Biochemist: The target is a PepSY-like beta-lactamase inhibitor from Prolixibacteraceae: MDAKHFFTKLFSANKSTHTPPVVLTRFNQQFEHPLNVEWQKIGDQFEALFYKNELEHIARYAPTGEMTNLKVNLPLEQLPENIEAEAKKHGELMNVIRIENGKILKFELIVRDRQMNRYFLLISHEGEVIEKEKL

The starting nanobody, numbered sequentially, is: QVQLQESGGGLVQPGGSLRLSCIASGRTFGIRYVGWFRQVPGKERTFVSGIRWSGDSTYYVNSVKGRFTISRDRAKNTVYLQMNSLKPEDTAVYYCAATSIGRSGPYWGQGTQVTVSS

This is the structural model for those sequences.
């Protein structure tokens, strides 16, 4: 595979200056007093990166104004105990992201083992490890 | 979020060398790929070199192979681009960029100017 082609596609996301009014309206209805809001267009969807209550949020919207995904970077102590227990089998917890996609809840975690290797974990709300990737 | 800061640009004669640095801060533990891109006024950014954070795989556009070397220092959260045998056509603003687990789009630095002229 041509390295130029691979990296150009990997880094092709565009800052959005033309977010639809219906998306902006829905965003402001769903999140009161968001800080440092940045918008991106990703495919046919729009993402807001912002802070609320000192926590980083990423909210993704269809052009119709429907929120299709929400990620929140949580303090480590807010990880549910069953998820934390599973994560600790893989290493020391470094980062917690809660993901909502409709009614489906998952957790993206970063852990670090004793050899200082870092791993991404995707874990269901029931505690099942869906993905593990060395970082 | 990840913040990237480039440094090491400047003015250099043809045949000279520069070393660019890109320091990452913030939530860096999820970084997967880091790349260097360059842009001349009026044109789009183009790929120069990239590195996979895990496993040390390195990548180059053909026009810089043998002249440029990408490397990283995990302890310092820093990526380097050693640029040797510089040519006037290497003149551009050089940007560092990174992808990370948990964010859909890349993070970009502010850029550092490299000027190669007699």
């Amino acid at each position: 595979m041509d390295a130029k082609h691979f990296f150009t596609k990997l880094f092709s996301a565009n800052k959005s200056t033309h977010t639809p009014p219906v998306v902006l309206t829905r965003f402001n209805q769903q999140f009161e007093h968001p800080l440092n809001v940045e918008w991106q267009k990703i495919g046919d969807q729009f993402e807001a990166l912002f802070y609320k209550n000192e926590l980083e949020h990423i909210a993704r919207y269809a052009p119709t104004g429907e929120m299709t995904n929400l990620k929140v970077n949580l303090p480590l102590e807010q990880l549910p105990e069953n998820i934390e227990a599973e994560a600790k089998k893989h290493g020391e917890l470094m980062n917690v992201i809660r993901i909502e996609n409709g009614k489906i809840l998952k957790f993206e975690l970063i852990v670090r083992d004793r050899q200082m290797n870092r791993y991404f974990l995707l874990i269901s709300h029931e505690g099942e490890v869906i993905e593990k990737e060395k970082l | 979020q990840v913040q990237l800061q480039e440094s090491g640009g400047g003015l250099v004669q043809p045949g000279g060398s520069l070393r660019l640095s890109c320091i990452a801060s913030g939530r860096t533990f999820g970084i997967r790929y880091v790349g260097w891109f360059r842009q001349v006024p009026g044109k789009e950014r183009t790929f120069v070199s990239g590195i996979r954070w895990s496993g040390d795989s390195t990548y180059y556009v053909n026009s810089v192979k043998g002249r440029f070397t990408i490397s990283r220092d995990r302890a310092k959260n820093t990526v380097y681009l050693q640029m040797n045998s510089l040519k006037p056509e290497d003149t551009a603003v050089y940007y560092c960029a990174a992808t990370s687990i948990g964010r859909s789009g890349p993070y970009w630095g502010q850029g550092t100017q490299v000027t190669v002229s007699s």

Structural biologist: The structures and binding effects here are computed estimates that experiments would need to confirm.

Biochemist: Does Y59I make this a better or a worse binder?

Structural biologist: A far worse one, by prediction. The binder's Tyr59, in CDR2, rests against Ala3 and Phe7 on a target helix. With isoleucine, the nanobody cannot be placed reliably, which suggests that tyrosine's broad ring matters there.

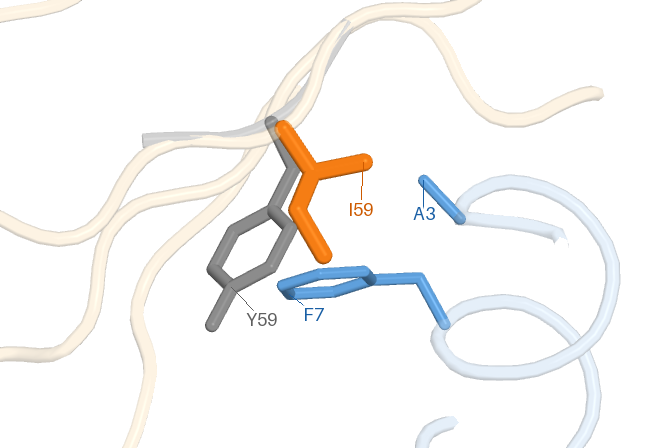
Y59I is overlaid on the earlier pose near target Ala3 and Phe7, with the old side chain gray, the new one orange and target residues blue. The close-ups each come from a single predicted structure, whose polar contacts are dashed; some don't hold up in repeat predictions, and the text doesn't count them.

Biochemist: Does T99H+P106F strengthen binding?

Structural biologist: No, predicted binding gets weaker. In the binder's CDR3, Thr99 touches target Leu10 and Phe11, while Pro106 touches target Phe11 and Ala13. The candidate has no dependable pose. Larger rings may crowd this patch, but either mutation could be responsible.

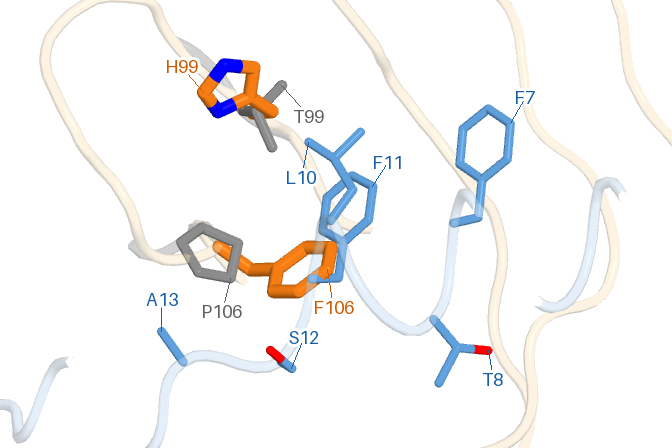
T99H+P106F is overlaid on the earlier pose near target Leu10, Phe11 and Ala13.

Biochemist: Is Y59H+T99I an improvement over the running best?

Structural biologist: No, it's a predicted step backward. Both mutations replace residues that sit against the target helix, and the new binding geometry is too uncertain to say which does the harm.

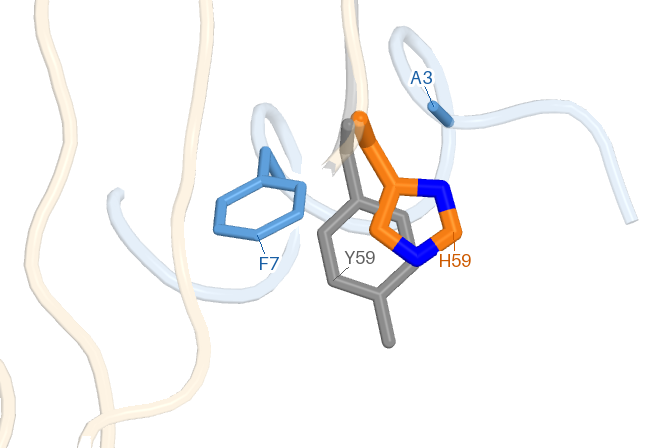
Y59H is overlaid on the earlier pose beside target Ala3 and Phe7.

Biochemist: Is the binder better or worse with G50A+I101V?

Structural biologist: Better, as modelled, so this becomes the running best. In CDR2, Gly50 only grazes target Phe7, whereas Ala50 packs against it. In CDR3, Val101 keeps isoleucine's contacts with target Phe120 and Leu135 and adds Ile110. Both plausibly improve the hydrophobic fit, though I can't divide the credit. Among other shifts, binder Phe29 gains target Met94, and binder Arg52 trades its salt bridge with target Glu133 for a hydrogen bond to the neighboring Lys134 backbone.

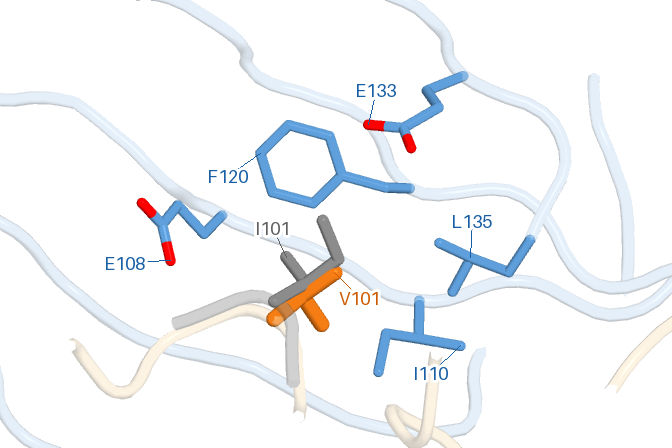
I101V is shown with target Ile110, Phe120 and Leu135.

Biochemist: Does W53D+P106W tighten binding?

Structural biologist: No, computed binding is far weaker. The binder's Trp53, in CDR2, lies against target Arg118, and its Pro106 against target Phe11. No reliable pose emerges afterward. Lost aromatic surface at 53 or excess bulk at 106 could explain it.

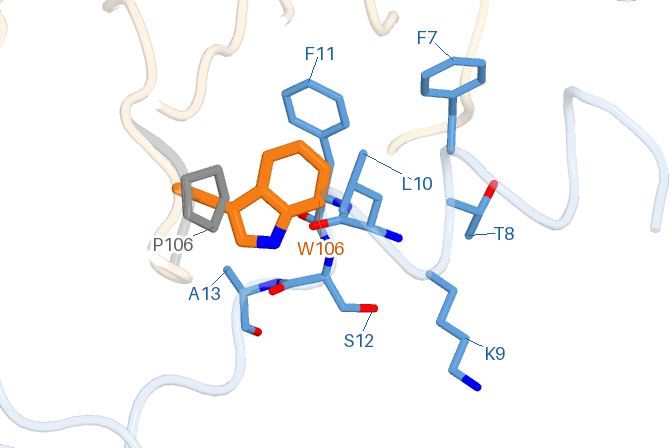
P106W is overlaid on the earlier pose near target Leu10, Phe11 and Ala13.

Biochemist: Does G102L improve on the running best?

Structural biologist: Yes, it's a predicted improvement, and it carries forward. Gly102 in CDR3 only brushes target Ile58, Lys71, Ile97 and Glu108. Leucine reaches target Ile110, probably extending the hydrophobic patch beside binder Val101. The binder's Arg52 also regains its salt bridge to target Glu133, although its Ile31 and Ser54 lose hydrogen bonds to target Arg118.

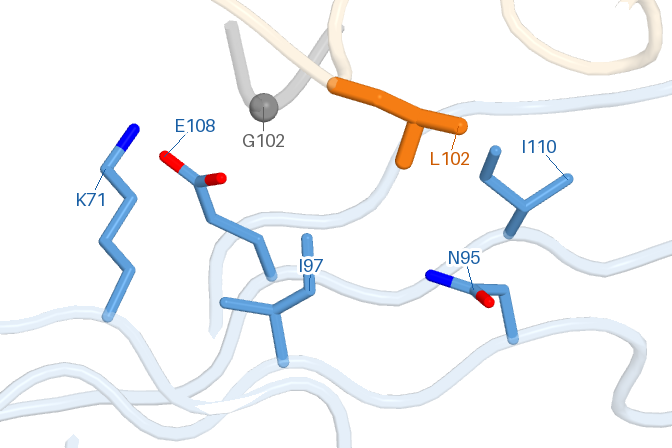
G102L is shown with target Ile97, Glu108 and Ile110.

Biochemist: How would you assess Y59V, better or worse?

Structural biologist: Worse, in the predictions. Valine still touches target Ala3 and Phe7, but the binder's framework Phe47 loses target Ala3. A new hydrogen bond from binder Arg103 to target Gln40 apparently doesn't compensate. A small branched side chain may cover the helix less well than tyrosine.

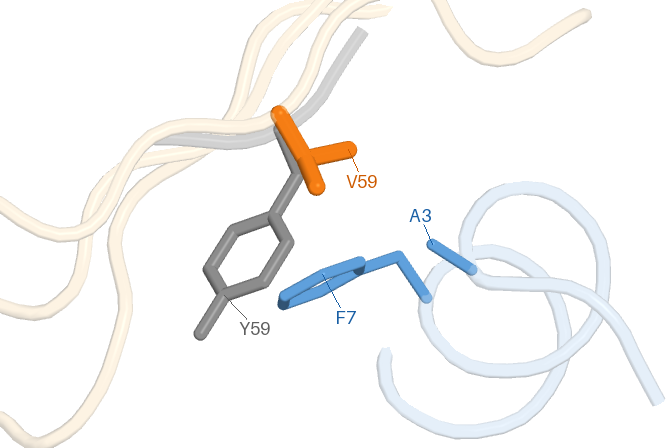
Y59V is shown beside target Ala3 and Phe7.

Biochemist: Does G105V strengthen binding to the target?

Structural biologist: Yes, it strengthens predicted binding and joins the running best. Gly105 in CDR3 makes only glancing contact with target Ala13, Gln40 and Ile42. Valine settles against that Gln40, presumably using the carbon portion of its polar side chain. Binder framework Arg74 also gains a hydrogen bond to target Asn117.

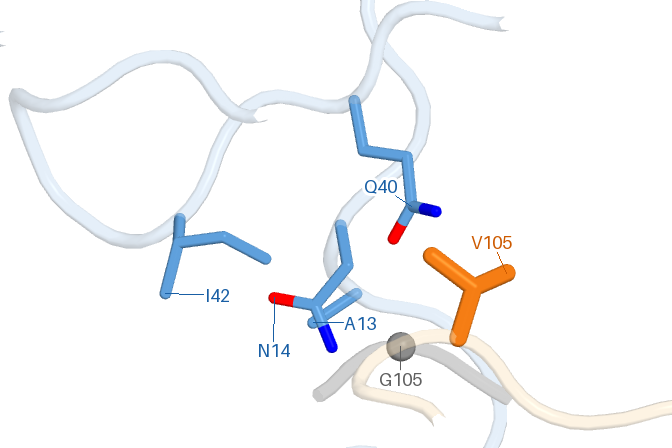
G105V is shown with target Ala13, Gln40 and Ile42.

Biochemist: Is the A98I+R103Y candidate an improvement?

Structural biologist: No, it's modelled as a large step backward. In CDR3, Ala98 hardly meets target Phe11, and Arg103 just skims target Glu38. Yet replacing both leaves no trustworthy pose, which those faint contacts don't explain.

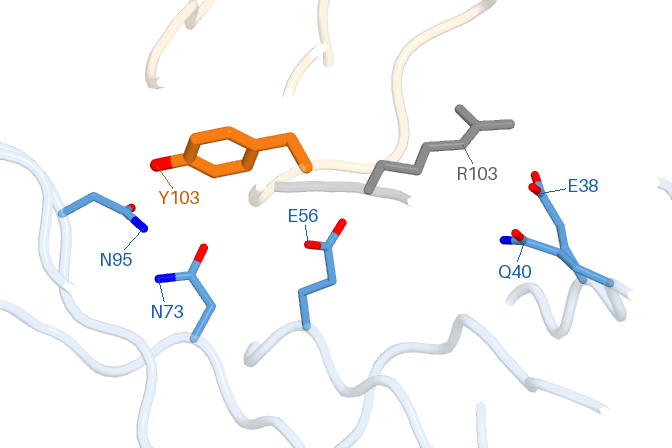
R103Y is overlaid on the earlier pose near target Glu38, Gln40 and Glu56.

Biochemist: Does R103Y alone make a better or a worse binder?

Structural biologist: A far worse binder is predicted, again without a settled pose, so this mutation does the damage even without A98I. The binder's Arg103 may supply useful positive charge near target Glu38 and Glu56, or tyrosine's rigid ring may fit poorly.

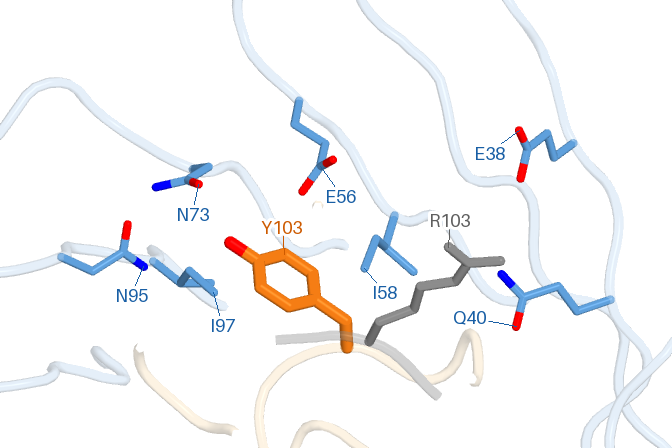
R103Y is overlaid on the earlier pose near target Glu38, Glu56 and Ile58.

Biochemist: Does D56G make binding stronger?

Structural biologist: No, binding is expected to weaken. Neither aspartate nor glycine at this CDR2 position touches the target consistently. Binder Val61 gains target Lys4, while binder Arg74 loses its hydrogen bond to target Asn117. The effect seems indirect, perhaps through a looser loop.

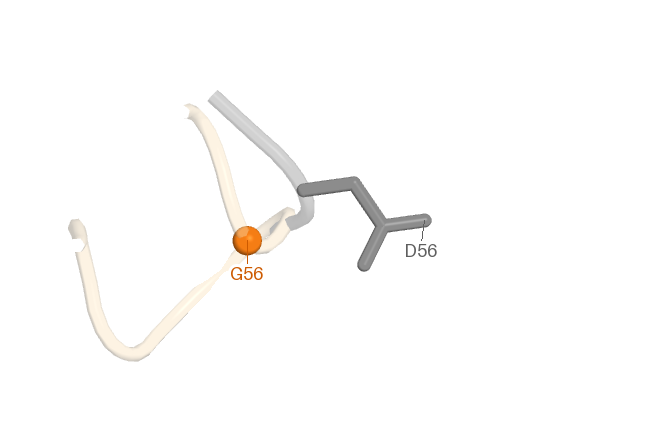
D56G is shown with no target residue close enough to draw.

Biochemist: Does R103Y+V105A beat the running best?

Structural biologist: No, it falls far behind in the predictions, and its placement is uncertain. It removes the binder's positive charge near target Glu38 and trims the valine resting on target Gln40. Since R103Y is so damaging alone, this says little about Ala105, except that it offers no rescue.

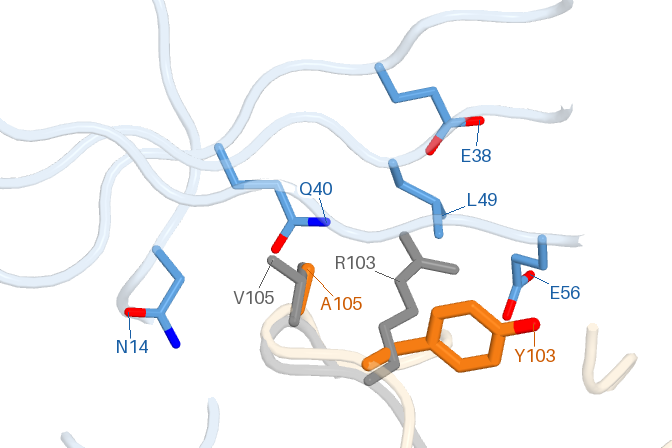
R103Y+V105A is overlaid on the earlier pose near target Glu38, Gln40 and Glu56.

Biochemist: Would Y59S leave the binder better or worse?

Structural biologist: Worse, as computed. Tyrosine packs against target Phe7, whereas serine scarcely reaches target Ala3 and Lys4. Binder Phe47 also loses target Ala3 and Phe7, and binder Tyr33 shifts from target Leu10 to Ala3 and Phe6. I infer that Tyr59 helps seat the helix against its neighbors.

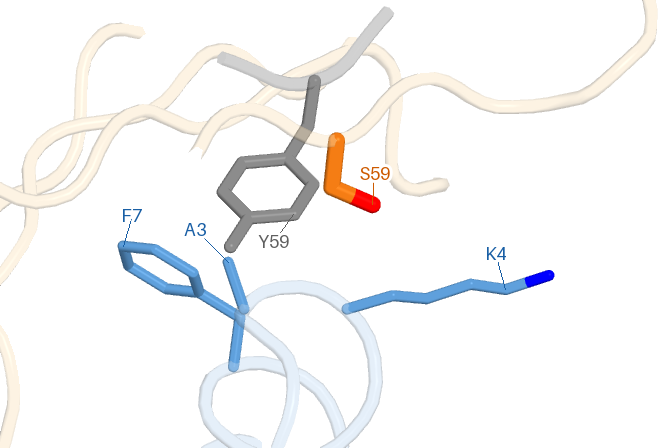
Y59S is shown with target Ala3, Lys4 and Phe7.

Biochemist: Does G35A strengthen binding?

Structural biologist: No, predicted binding stays about the same, so glycine stays. Alanine at this CDR1 position turns a marginal contact with target Phe11 into packing. However, binder Phe29 loses target Met94 and binder Arg74 loses target Asn117, possibly cancelling the gain.

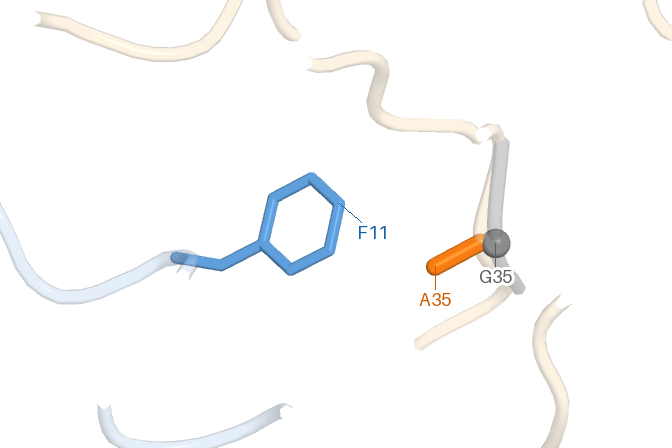
G35A is shown beside target Phe11.

Biochemist: Is T28E+S54G an improvement over the running best?

Structural biologist: No, it's predicted to be on par and isn't kept. In CDR1, Glu28 lacks Thr28's backbone hydrogen bond to target Arg118. In CDR2, Gly54 gives up serine's packing against target Lys134 and Leu135. Binder Leu102 gains target Phe120, but other contacts disappear, so the even result isn't readily explained.

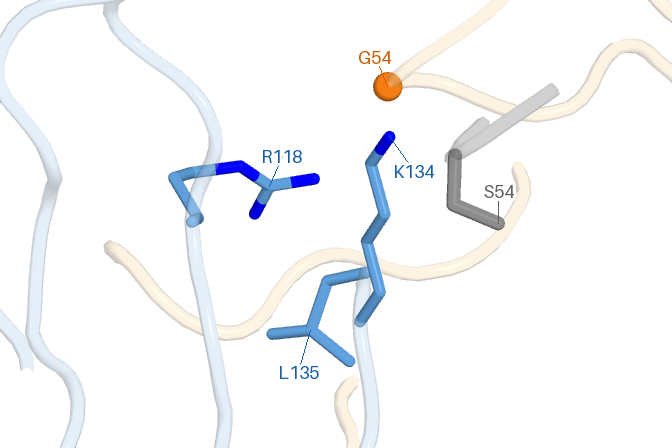
S54G is shown with target Arg118, Lys134 and Leu135.

Biochemist: Which design is best overall?

Structural biologist: The one carrying G50A+I101V+G102L+G105V. It is predicted to bind far better than the start, with moderate confidence in its interface.

Its sequence is: QVQLQESGGGLVQPGGSLRLSCIASGRTFGIRYVGWFRQVPGKERTFVSAIRWSGDSTYYVNSVKGRFTISRDRAKNTVYLQMNSLKPEDTAVYYCAATSVLRSVPYWGQGTQVTVSS

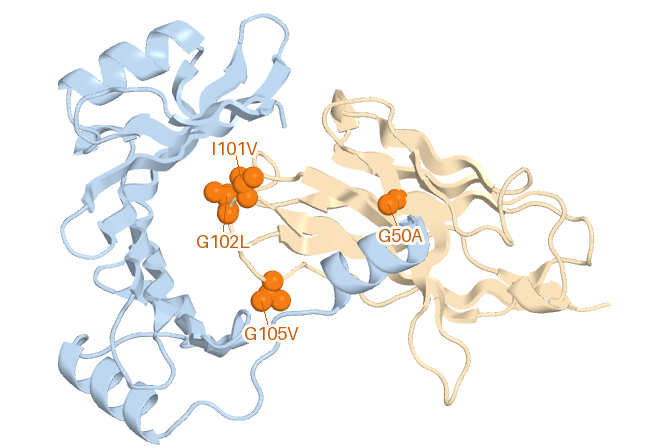
The final complex shows the target in pale blue and the binder in pale orange, with the side chains changed by G50A+I101V+G102L+G105V as orange spheres.

Biochemist: What does this target want from a binder?

Structural biologist: The predictions favor covering two hydrophobic areas. The target helix around Phe7, Leu10 and Phe11 takes the binder's aromatic Tyr33, Phe37, Phe47, Tyr59 and Trp108, with compact residues at 50, 97, 99 and 106. The target patch of Ile110, Phe120 and Leu135 takes the binder's Phe29 and aliphatic Val101 and Leu102. Valine at binder position 105 adds packing against target Gln40, and the binder's arginines pair with target acids: Arg27 with Glu56, and Arg32 and Arg52 with Glu133.

They also favor keeping the binder's Tyr59, Arg103 and Asp56, even though the last two make little or no direct contact. Larger residues at 99 or 106 look risky, but that evidence comes only from paired mutations. Giving an interface glycine a nonpolar side chain is favored at 102 and 105, while at 35 it brings no predicted gain.